The target is nucleoside diphosphate kinase.

Target sequence: MATERTYIMVKPDGVERRLTGEIIRRFENRGLTLVGLKMLIPTRETAEKHYAVHNTKPFFGELVDFVTSGPVVAMVWEGPDAVKLTRQMIGATKPADALPGTIRGDFTCDMLLNLIHGSDAPETAAEEIALWFGENGLAR

Starting nanobody, numbered sequentially along the chain: EVQLVESGGGLVQAGGSLRLSCAASGSIASFNFMGWYRQAPGKQRVVVASISRSDLAFYSNSVKGRFTISRDNAKNTVYLQMNSLKPEDTAVYYCWLFKLGEGRYWGQGTQVTVSS

Predicted complex (target, then binder):
């Protein structure tokens, strides 16, 4: 079976709450392989590119301000159907739809302080991996 | 709506120390993150340090080990202790606070000049 990569980012609120270790634990226990990991305070340029789909929306500036206000943990995970699997494990954005057992369902009731980002499709995963890790940032 | 006033900047010799203060006109306790950016002449504003409301601190690589960010909620003040200053640290230093739903607030800046 072809293996797939996805971009995962613990956002500043997730780092603040010390959930990075738990998030890594869940993905490793699911059988996914960690192939990239770094902690950084994002530049405004990188954050703007990451959220570019929202650049005409009123919340864009606040979102960029949020993600650049503290450290993030950027990760790349690999496995069959990694994009879909990780999004299922992350849980829905709306708190009422985030099932117990998911990261968001277990740890947050907030729509905006929702801990973690995961790529929503294989093509966006490729773009996000290139943006955050570049050509030589991965272990594999 | 919140006003920020930086103080503590000035001229200092290389190897010296300065302590910057950022006094807020209101409570800082509810802000998610706060910190310092700096802007050298002709350059973009770049991160120096941030601290969360639970005192988790983070630093840019260029200042790590030399600068310390802290805060005092009772005084509504954010601090930056700058030790082992280098000429490359010369910049206007800006305090900021961020609160989700309100956005980011900036101070007007304080000049730090490090002579060789």
């Amino acid at each position: 079976m072809a293996t797939e990569r996805t971009y995962i980012m613990v956002k500043p609120d997730g780092v603040e709450r010390r959930l990075t270790g738990e998030i890594i634990r869940r993905f490793e226990n699911r059988g996914l392989t960690l192939v990239g990991l770094k902690m950084l305070i994002p530049t405004r340029e990188t954050a703007e590119k990451h959220y570019a789909v929202h650049n005409t929306k009123p919340f864009f500036g606040e979102l960029v301000d949020f993600v650049t206000s503290g450290p993030v943990v950027a990760m790349v995970w690999e496995g069959p159907d990694a994009v879909k699997l990780t999004r299922q494990m992350i849980g829905a954005t709306k708190p009422a739809d985030a099932l117990p057992g998911t990261i968001r369902g277990d740890f947050t009731c907030d729509m905006l302080l929702n801990l973690i980002h995961g790529s929503d499709a294989p093509e966006t995963a490729a773009e996000e991996i290139a943006l955050w890790f570049g050509e030589n940032g991965l272990a594999r | 709506e919140v006003q920020l006033v930086e103080s503590g900047g000035g001229l200092v010799q290389a190897g010296g120390s300065l302590r910057l203060s950022c006094a807020a006109s209101g409570s800082i306790a509810s802000f998610n993150f706060m910190g310092w950016y700096r802007q050298a002449p002709g350059k973009q504003r770049v991160v120096v340090a941030s601290i969360s409301r639970s005192d988790l601190a983070f630093y840019s690589n260029s200042v790590k080990g030399r600068f310390t960010i802290s805060r005092d909620n009772a005084k509504n003040t954010v601090y930056l202790q700058m030790n082992s200053l280098k000429p490359e640290d010369t910049a206007v230093y800006y305090c900021w606070l961020f609160k989700l739903g309100e956005g980011r607030y900036w101070g007007q800046g304080t000049q730090v000049t490090v002579s060789s």

All structures and binding effects here are computed rather than measured, and the predictions may be mistaken.

## Variant 1

The binder edits are Phe33Val, Phe98His and Lys99Val. In the starting design, which is the first reference, Phe33 in CDR1 lies against target Pro12, Phe66, Ser69 and Gly70. In CDR3, Phe98 contacts target Glu62, Asp65, Phe66 and Ser69, while Lys99 grazes Glu62. The variant ranks far worse, with no reliable binding pose. Replacing both phenylalanines probably strips away nonpolar cover around target Phe66.

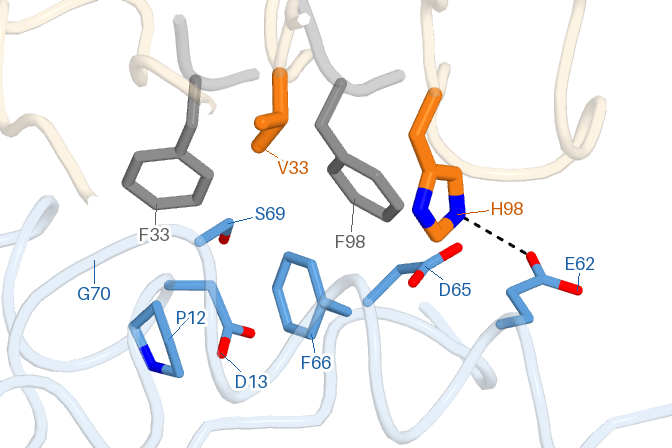
Phe98His and Phe33Val near target Pro12, Glu62, Phe66 and Ser69, with old side chains gray, new ones orange and target residues blue. These views use one predicted model apiece and draw its polar contacts as dashes; the text follows the consensus of the predictions, so the two can differ.

## Variant 2

Phe33Pro, Gly101Pro and Arg104Leu alter the CDR1 ring and two CDR3 positions. Gly101 hydrogen-bonds through its backbone to target Glu62, and Arg104 hydrogen-bonds to the backbone of target Asp65 and to Thr68 and Ser69. The modelled interface deteriorates sharply, leaving the placement uncertain. Proline lacks a backbone NH and leucine's side chain cannot hydrogen-bond, so lost polar contacts may compound the missing ring.

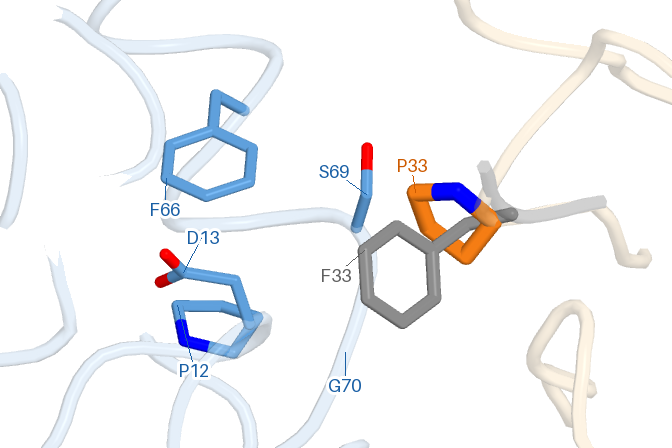
Phe33Pro, overlaid on the reference pose, near target Pro12, Phe66, Ser69 and Gly70.

## Variant 3

Phe58Ile changes a CDR2 residue resting on target Met39, Ile41 and Pro71, and Gly103Gln changes a CDR3 residue at the fringe of target Glu62. This pair ranks far worse and cannot be positioned with confidence. Isoleucine may cover the hydrophobic patch less well than a flat ring, or the loop may need glycine's flexibility.

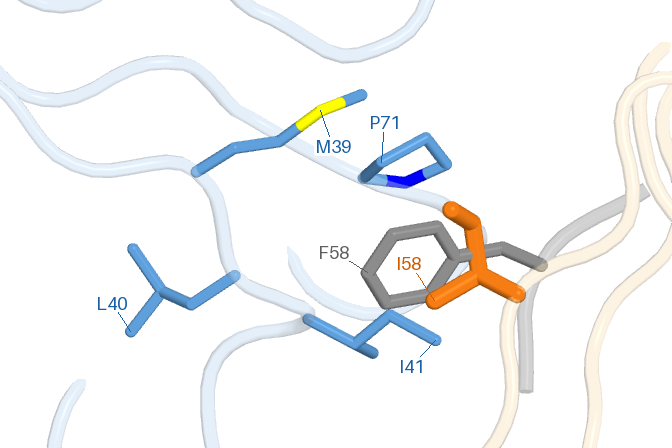
Phe58Ile beside target Met39, Leu40, Ile41 and Pro71.

## Variant 4

Phe33Tyr and Phe98Arg replace the rings flanking target Phe66, while Leu100His replaces a CDR3 side chain touching target Glu62, Leu112 and Leu113. The ranking is much worse, and no dependable pose emerges. Arginine might seem suited to the nearby acids, but every edit adds polarity, plausibly at a cost to nonpolar packing.

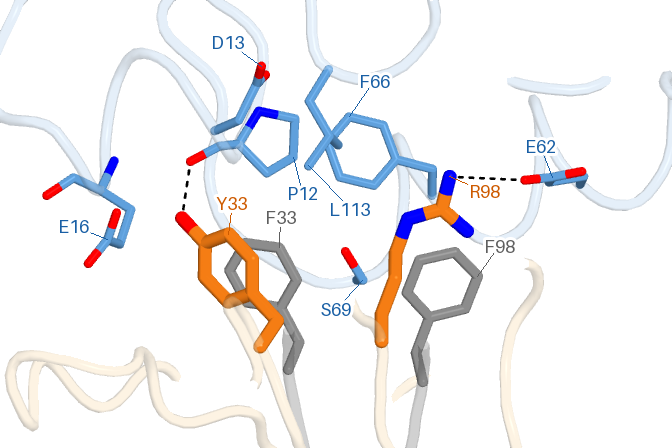
Phe33Tyr and Phe98Arg among target Pro12, Glu16, Glu62, Phe66 and Ser69.

## Variant 5

This variant combines Ser50Met, Leu100His and Arg104Tyr. Ser50 in CDR2 hydrogen-bonds to the backbone of target Ser69, Leu100 meets target Leu112 and Leu113, and Arg104 binds target Asp65, Thr68 and Ser69. A large deterioration follows, with the modelled complex left unresolved. Methionine may crowd serine's space, and tyrosine is unlikely to reproduce arginine's hydrogen bonds.

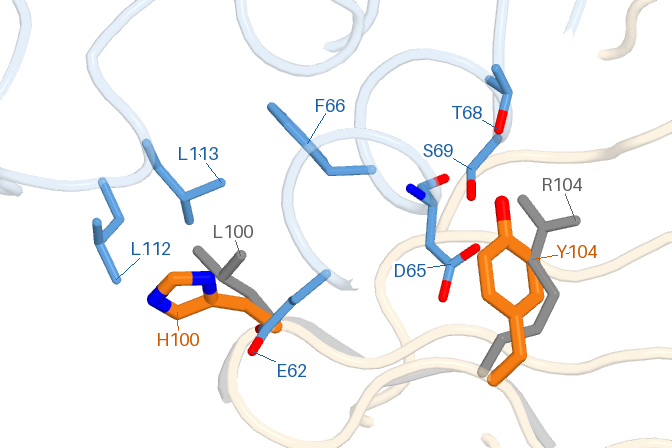
Leu100His and Arg104Tyr, superimposed on the reference pose, near target Asp65, Thr68, Ser69, Leu112 and Leu113.

## Variant 6

The edits are Met34Val, Ser52Thr and Arg104Lys. Met34 in CDR1 has no persistent target contact, Ser52 in CDR2 touches target Glu16, and Arg104 engages the target helix at Asp65, Thr68 and Ser69. The variant ranks far worse and has no trustworthy pose. Lysine keeps the charge but lacks arginine's branched array of hydrogen-bond donors, which may matter here. The other edits could also disturb their loops.

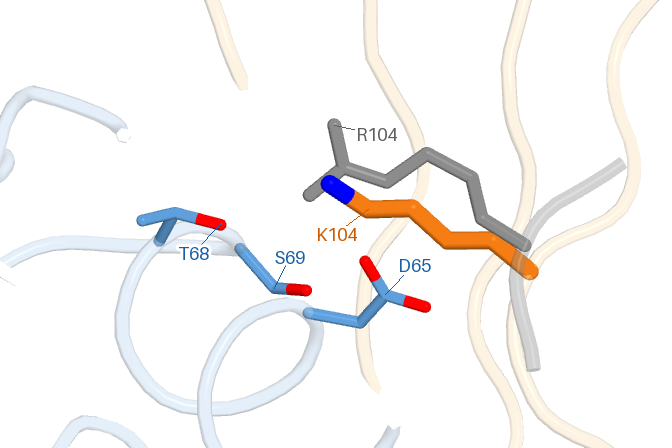
Arg104Lys next to target Asp65, Thr68 and Ser69.

## Variant 7

Ser50Asn and Ser54Asp replace CDR2 serines that hydrogen-bond to target Ser69 and Glu16, respectively, and Phe98Asn removes the ring beside target Phe66. The modelled interface deteriorates severely, and the binding geometry is undetermined. Aspartate would probably repel target Glu16, while asparagine offers little of phenylalanine's packing surface.

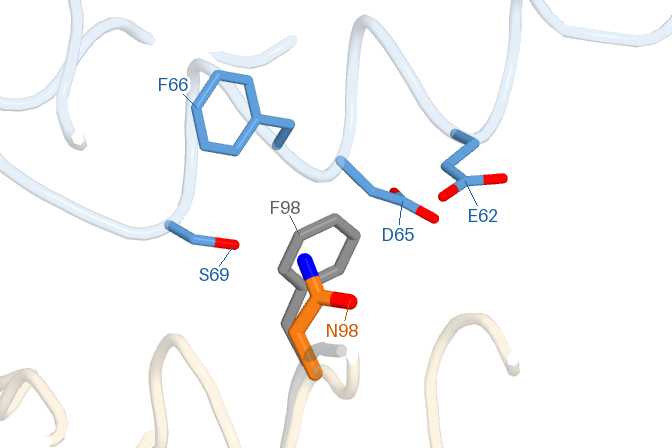
Phe98Asn, placed on the reference pose, with target Glu62, Asp65, Phe66 and Ser69.

## Variant 8

Phe33Gln, Phe58Arg and Phe98Ile exchange the rings contacting target Pro12, Met39 and Glu62, respectively, along with neighboring residues. The result ranks far below the reference, without a credible pose. A likely cause is the combined loss of aromatic surface, with a charge also introduced opposite the target's hydrophobic strand residue Met39.

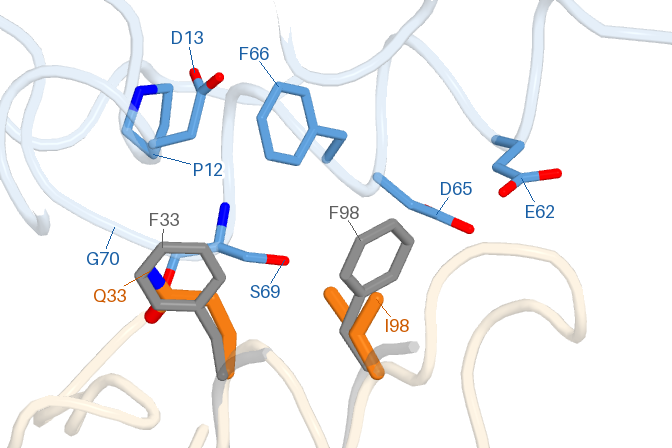
Phe33Gln and Phe98Ile, overlaid on the reference pose, near target Pro12, Glu62, Phe66 and Ser69.

## Variant 9

Asn32Asp alters a CDR1 residue that brushes target Leu113, and Leu56Asp alters a CDR2 residue lying against target Val15. The variant ranks worse. Asp32 makes no lasting contact, while Asp56 forms a salt bridge with target Arg18 but also approaches the negative Glu16. That repulsion and the lost Val15 packing may outweigh the bridge.

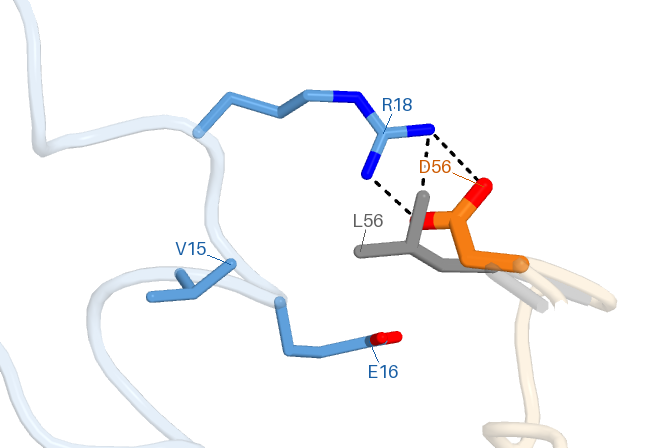
Leu56Asp with target Val15, Glu16 and Arg18.

## Variant 10

Phe98Ser removes the ring spanning target Glu62 to Ser69, and Gly103Lys adds a side chain marginally in contact with Glu62. The modelled interface deteriorates. Ser98 hydrogen-bonds to target Ser69, Lys103 still only skims Glu62, and binder Asn32 gains contact with target Phe66. However, binder Leu100 and Gly101 both lose their contacts with Glu62, suggesting that CDR3 shifts and the new contacts do not compensate.

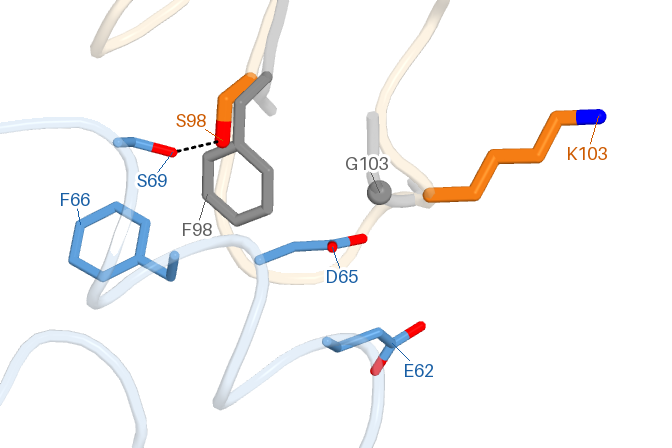
Phe98Ser and Gly103Lys near target Glu62, Asp65, Phe66 and Ser69.

## Variant 11

Ser54Leu, Phe58Trp and Arg104Leu affect the hydrogen bond to target Glu16, the packing over target Met39, Ile41 and Pro71, and the bonds around target Thr68, respectively. This combination ranks much worse, and its placement is unreliable. The leucines give up side-chain hydrogen bonding, and tryptophan may be too large for the patch.

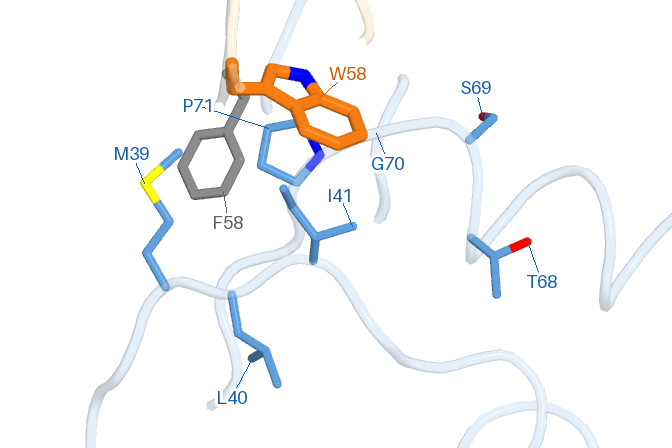
Phe58Trp beside target Met39, Ile41, Ser69 and Pro71.

## Variant 12

Ser50Pro and Leu56Met both lie in CDR2, where Ser50 hydrogen-bonds to the backbone of target Ser69 and Leu56 touches target Val15. The modelled interface improves, and this variant becomes the reference. Pro50 nestles against target Ile41 and Gly70, while Met56 lies along target Glu16 and Arg18. Proline's packing may offset the lost hydrogen bond, and flexible, uncharged methionine may fit between opposite charges without repelling either. Their separate contributions are unknown.

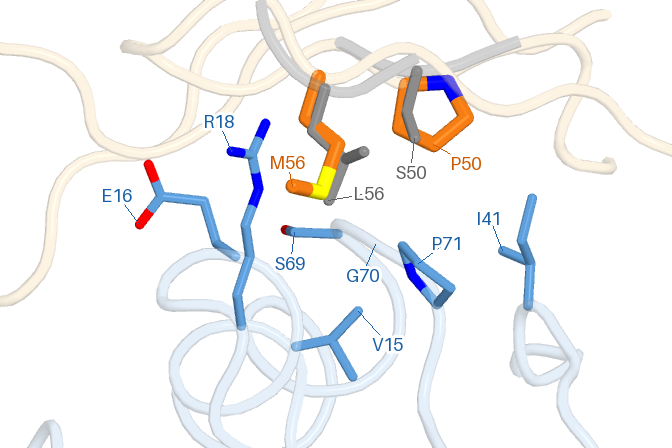
Ser50Pro and Leu56Met among target Val15, Glu16, Arg18, Ile41, Ser69 and Gly70.

## Variant 13

Ser52Asn and Phe58Tyr are added to the reference carrying Pro50 and Met56. Here Ser52 touches target Glu16, and Phe58 covers target Met39 and Pro71. The variant ranks far worse, with no well-defined pose. Both edits are modest enlargements, so space may be tight, or tyrosine's hydroxyl may lack a partner.

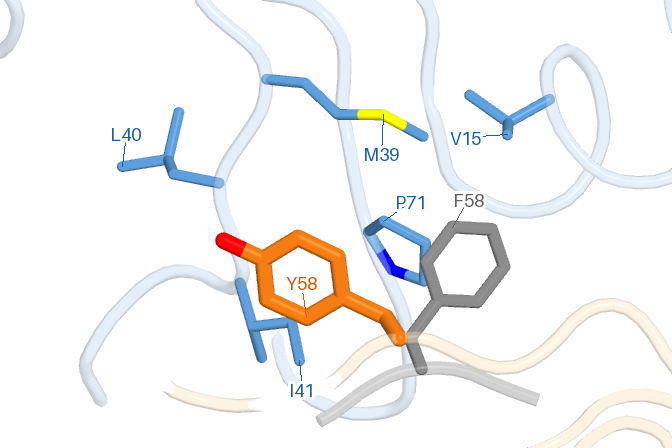
Phe58Tyr near target Val15, Met39, Ile41 and Pro71.

## Variant 14

The edits are Asn32Val, Tyr59Gly and Phe98Leu. Asn32 and CDR2's Tyr59 only brush target Leu113 and Ile41, respectively, whereas Phe98 lies against target Glu62, Asp65 and Phe66. The modelled interface deteriorates greatly, leaving the orientation in doubt. Leucine may not match the ring's shape despite being hydrophobic, and glycine may loosen the binder's structure beside Phe58.

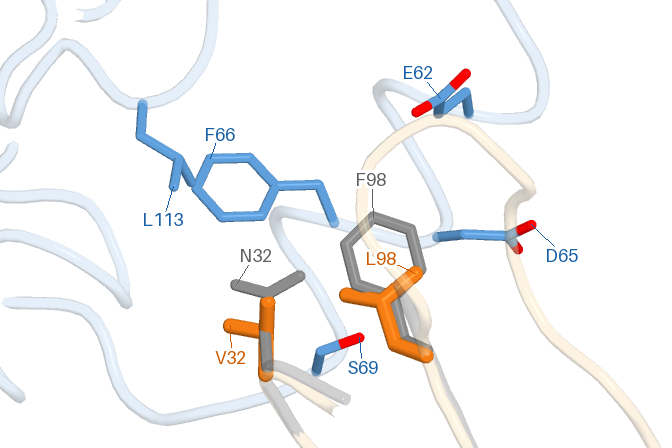
Phe98Leu and Asn32Val, superimposed on the reference pose, near target Glu62, Asp65, Phe66 and Leu113.

## Variant 15

Phe33Tyr, Ser54Asn and Gly103Tyr are tested together. Phe33 now contacts target Pro12, Glu16 and Ser69, Ser54 hydrogen-bonds to Glu16, and Gly103 sits at the edge of target Glu62. The ranking is far worse, and the binder cannot be reliably placed. Each edit adds bulk, so crowding is possible, but the contacts do not identify a cause.

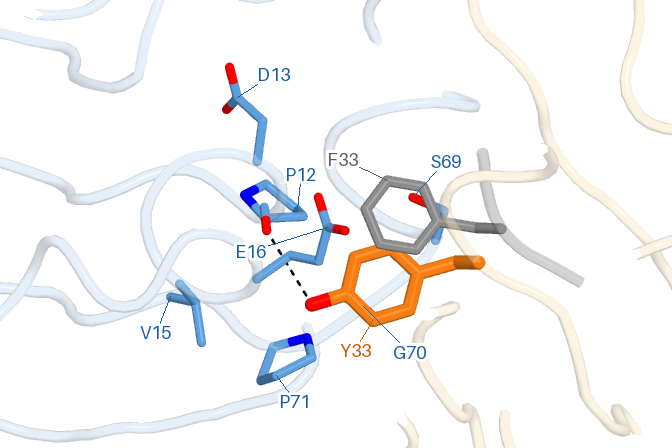
Phe33Tyr with target Pro12, Asp13, Glu16 and Ser69.

## Variant 16

This variant combines Pro50Ser, Ser54Arg and Leu100Gly. Pro50 rests on target Ile41 and Gly70, Ser54 hydrogen-bonds to target Glu16, and Leu100 touches target Leu112 and Leu113. It ranks better and becomes the reference, retaining Met56. Ser50 restores the hydrogen bond to the backbone of target Ser69. Arg54 lies along target Glu16 and forms a salt bridge with it, although it also nears the positive Arg18. Gly100 keeps only faint contact with target Glu62, Leu112 and Leu113. The salt bridge is a plausible source of the gain, and glycine may relax CDR3, but neither effect is isolated.

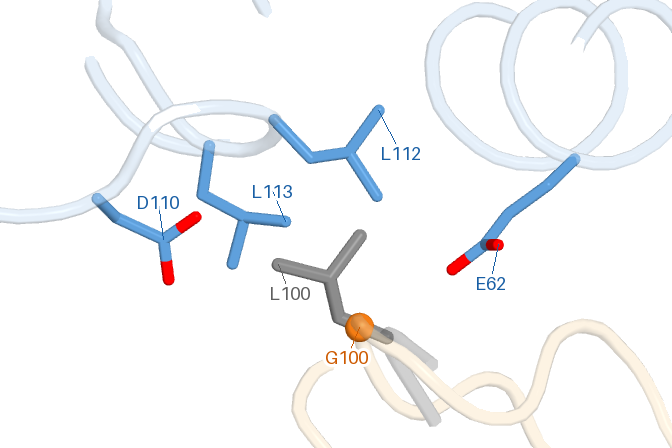
Leu100Gly near target Glu62, Asp110, Leu112 and Leu113.

## What the predictions favor

The best design overall is variant 16, which differs from the start by Ser54Arg, Leu56Met and Leu100Gly. It ranks far better than the starting design, and its predicted interface is moderately confident.

Final sequence: EVQLVESGGGLVQAGGSLRLSCAASGSIASFNFMGWYRQAPGKQRVVVASISRRDMAFYSNSVKGRFTISRDNAKNTVYLQMNSLKPEDTAVYYCWLFKGGEGRYWGQGTQVTVSS

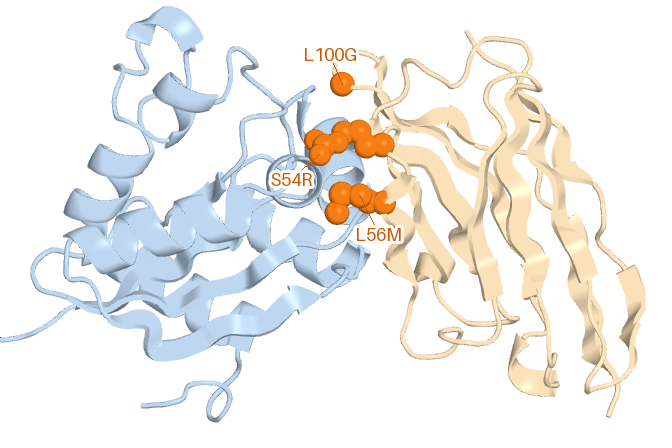
The final complex, with the target pale blue, the binder pale orange and side chains that differ from the start as orange spheres.

The predictions favor phenylalanine at binder positions 33, 58 and 98, covering target Pro12, the Met39 and Pro71 patch, and the helix around Phe66, respectively. They also favor Arg104 hydrogen-bonding to target Asp65, Thr68 and Ser69, despite nearby target Arg44, and Gly101 offering its backbone to target Glu62. Every variant altering one of these positions ranks worse, although always alongside other edits. Binder Val47 and Trp96, never varied, add packing against target Ile41 and Ser69.

Around target Glu16, the preferred arrangement is a small hydrogen-bonding Ser52, a positive Arg54 and a flexible, neutral Met56. Binder position 50 accommodates compact serine or proline, and position 100 can do without a side chain. The predictions argue against acidic residues facing target Glu16, replacing the phenylalanines even with similar residues, and exchanging Arg104 for side chains that cannot reproduce its hydrogen bonds.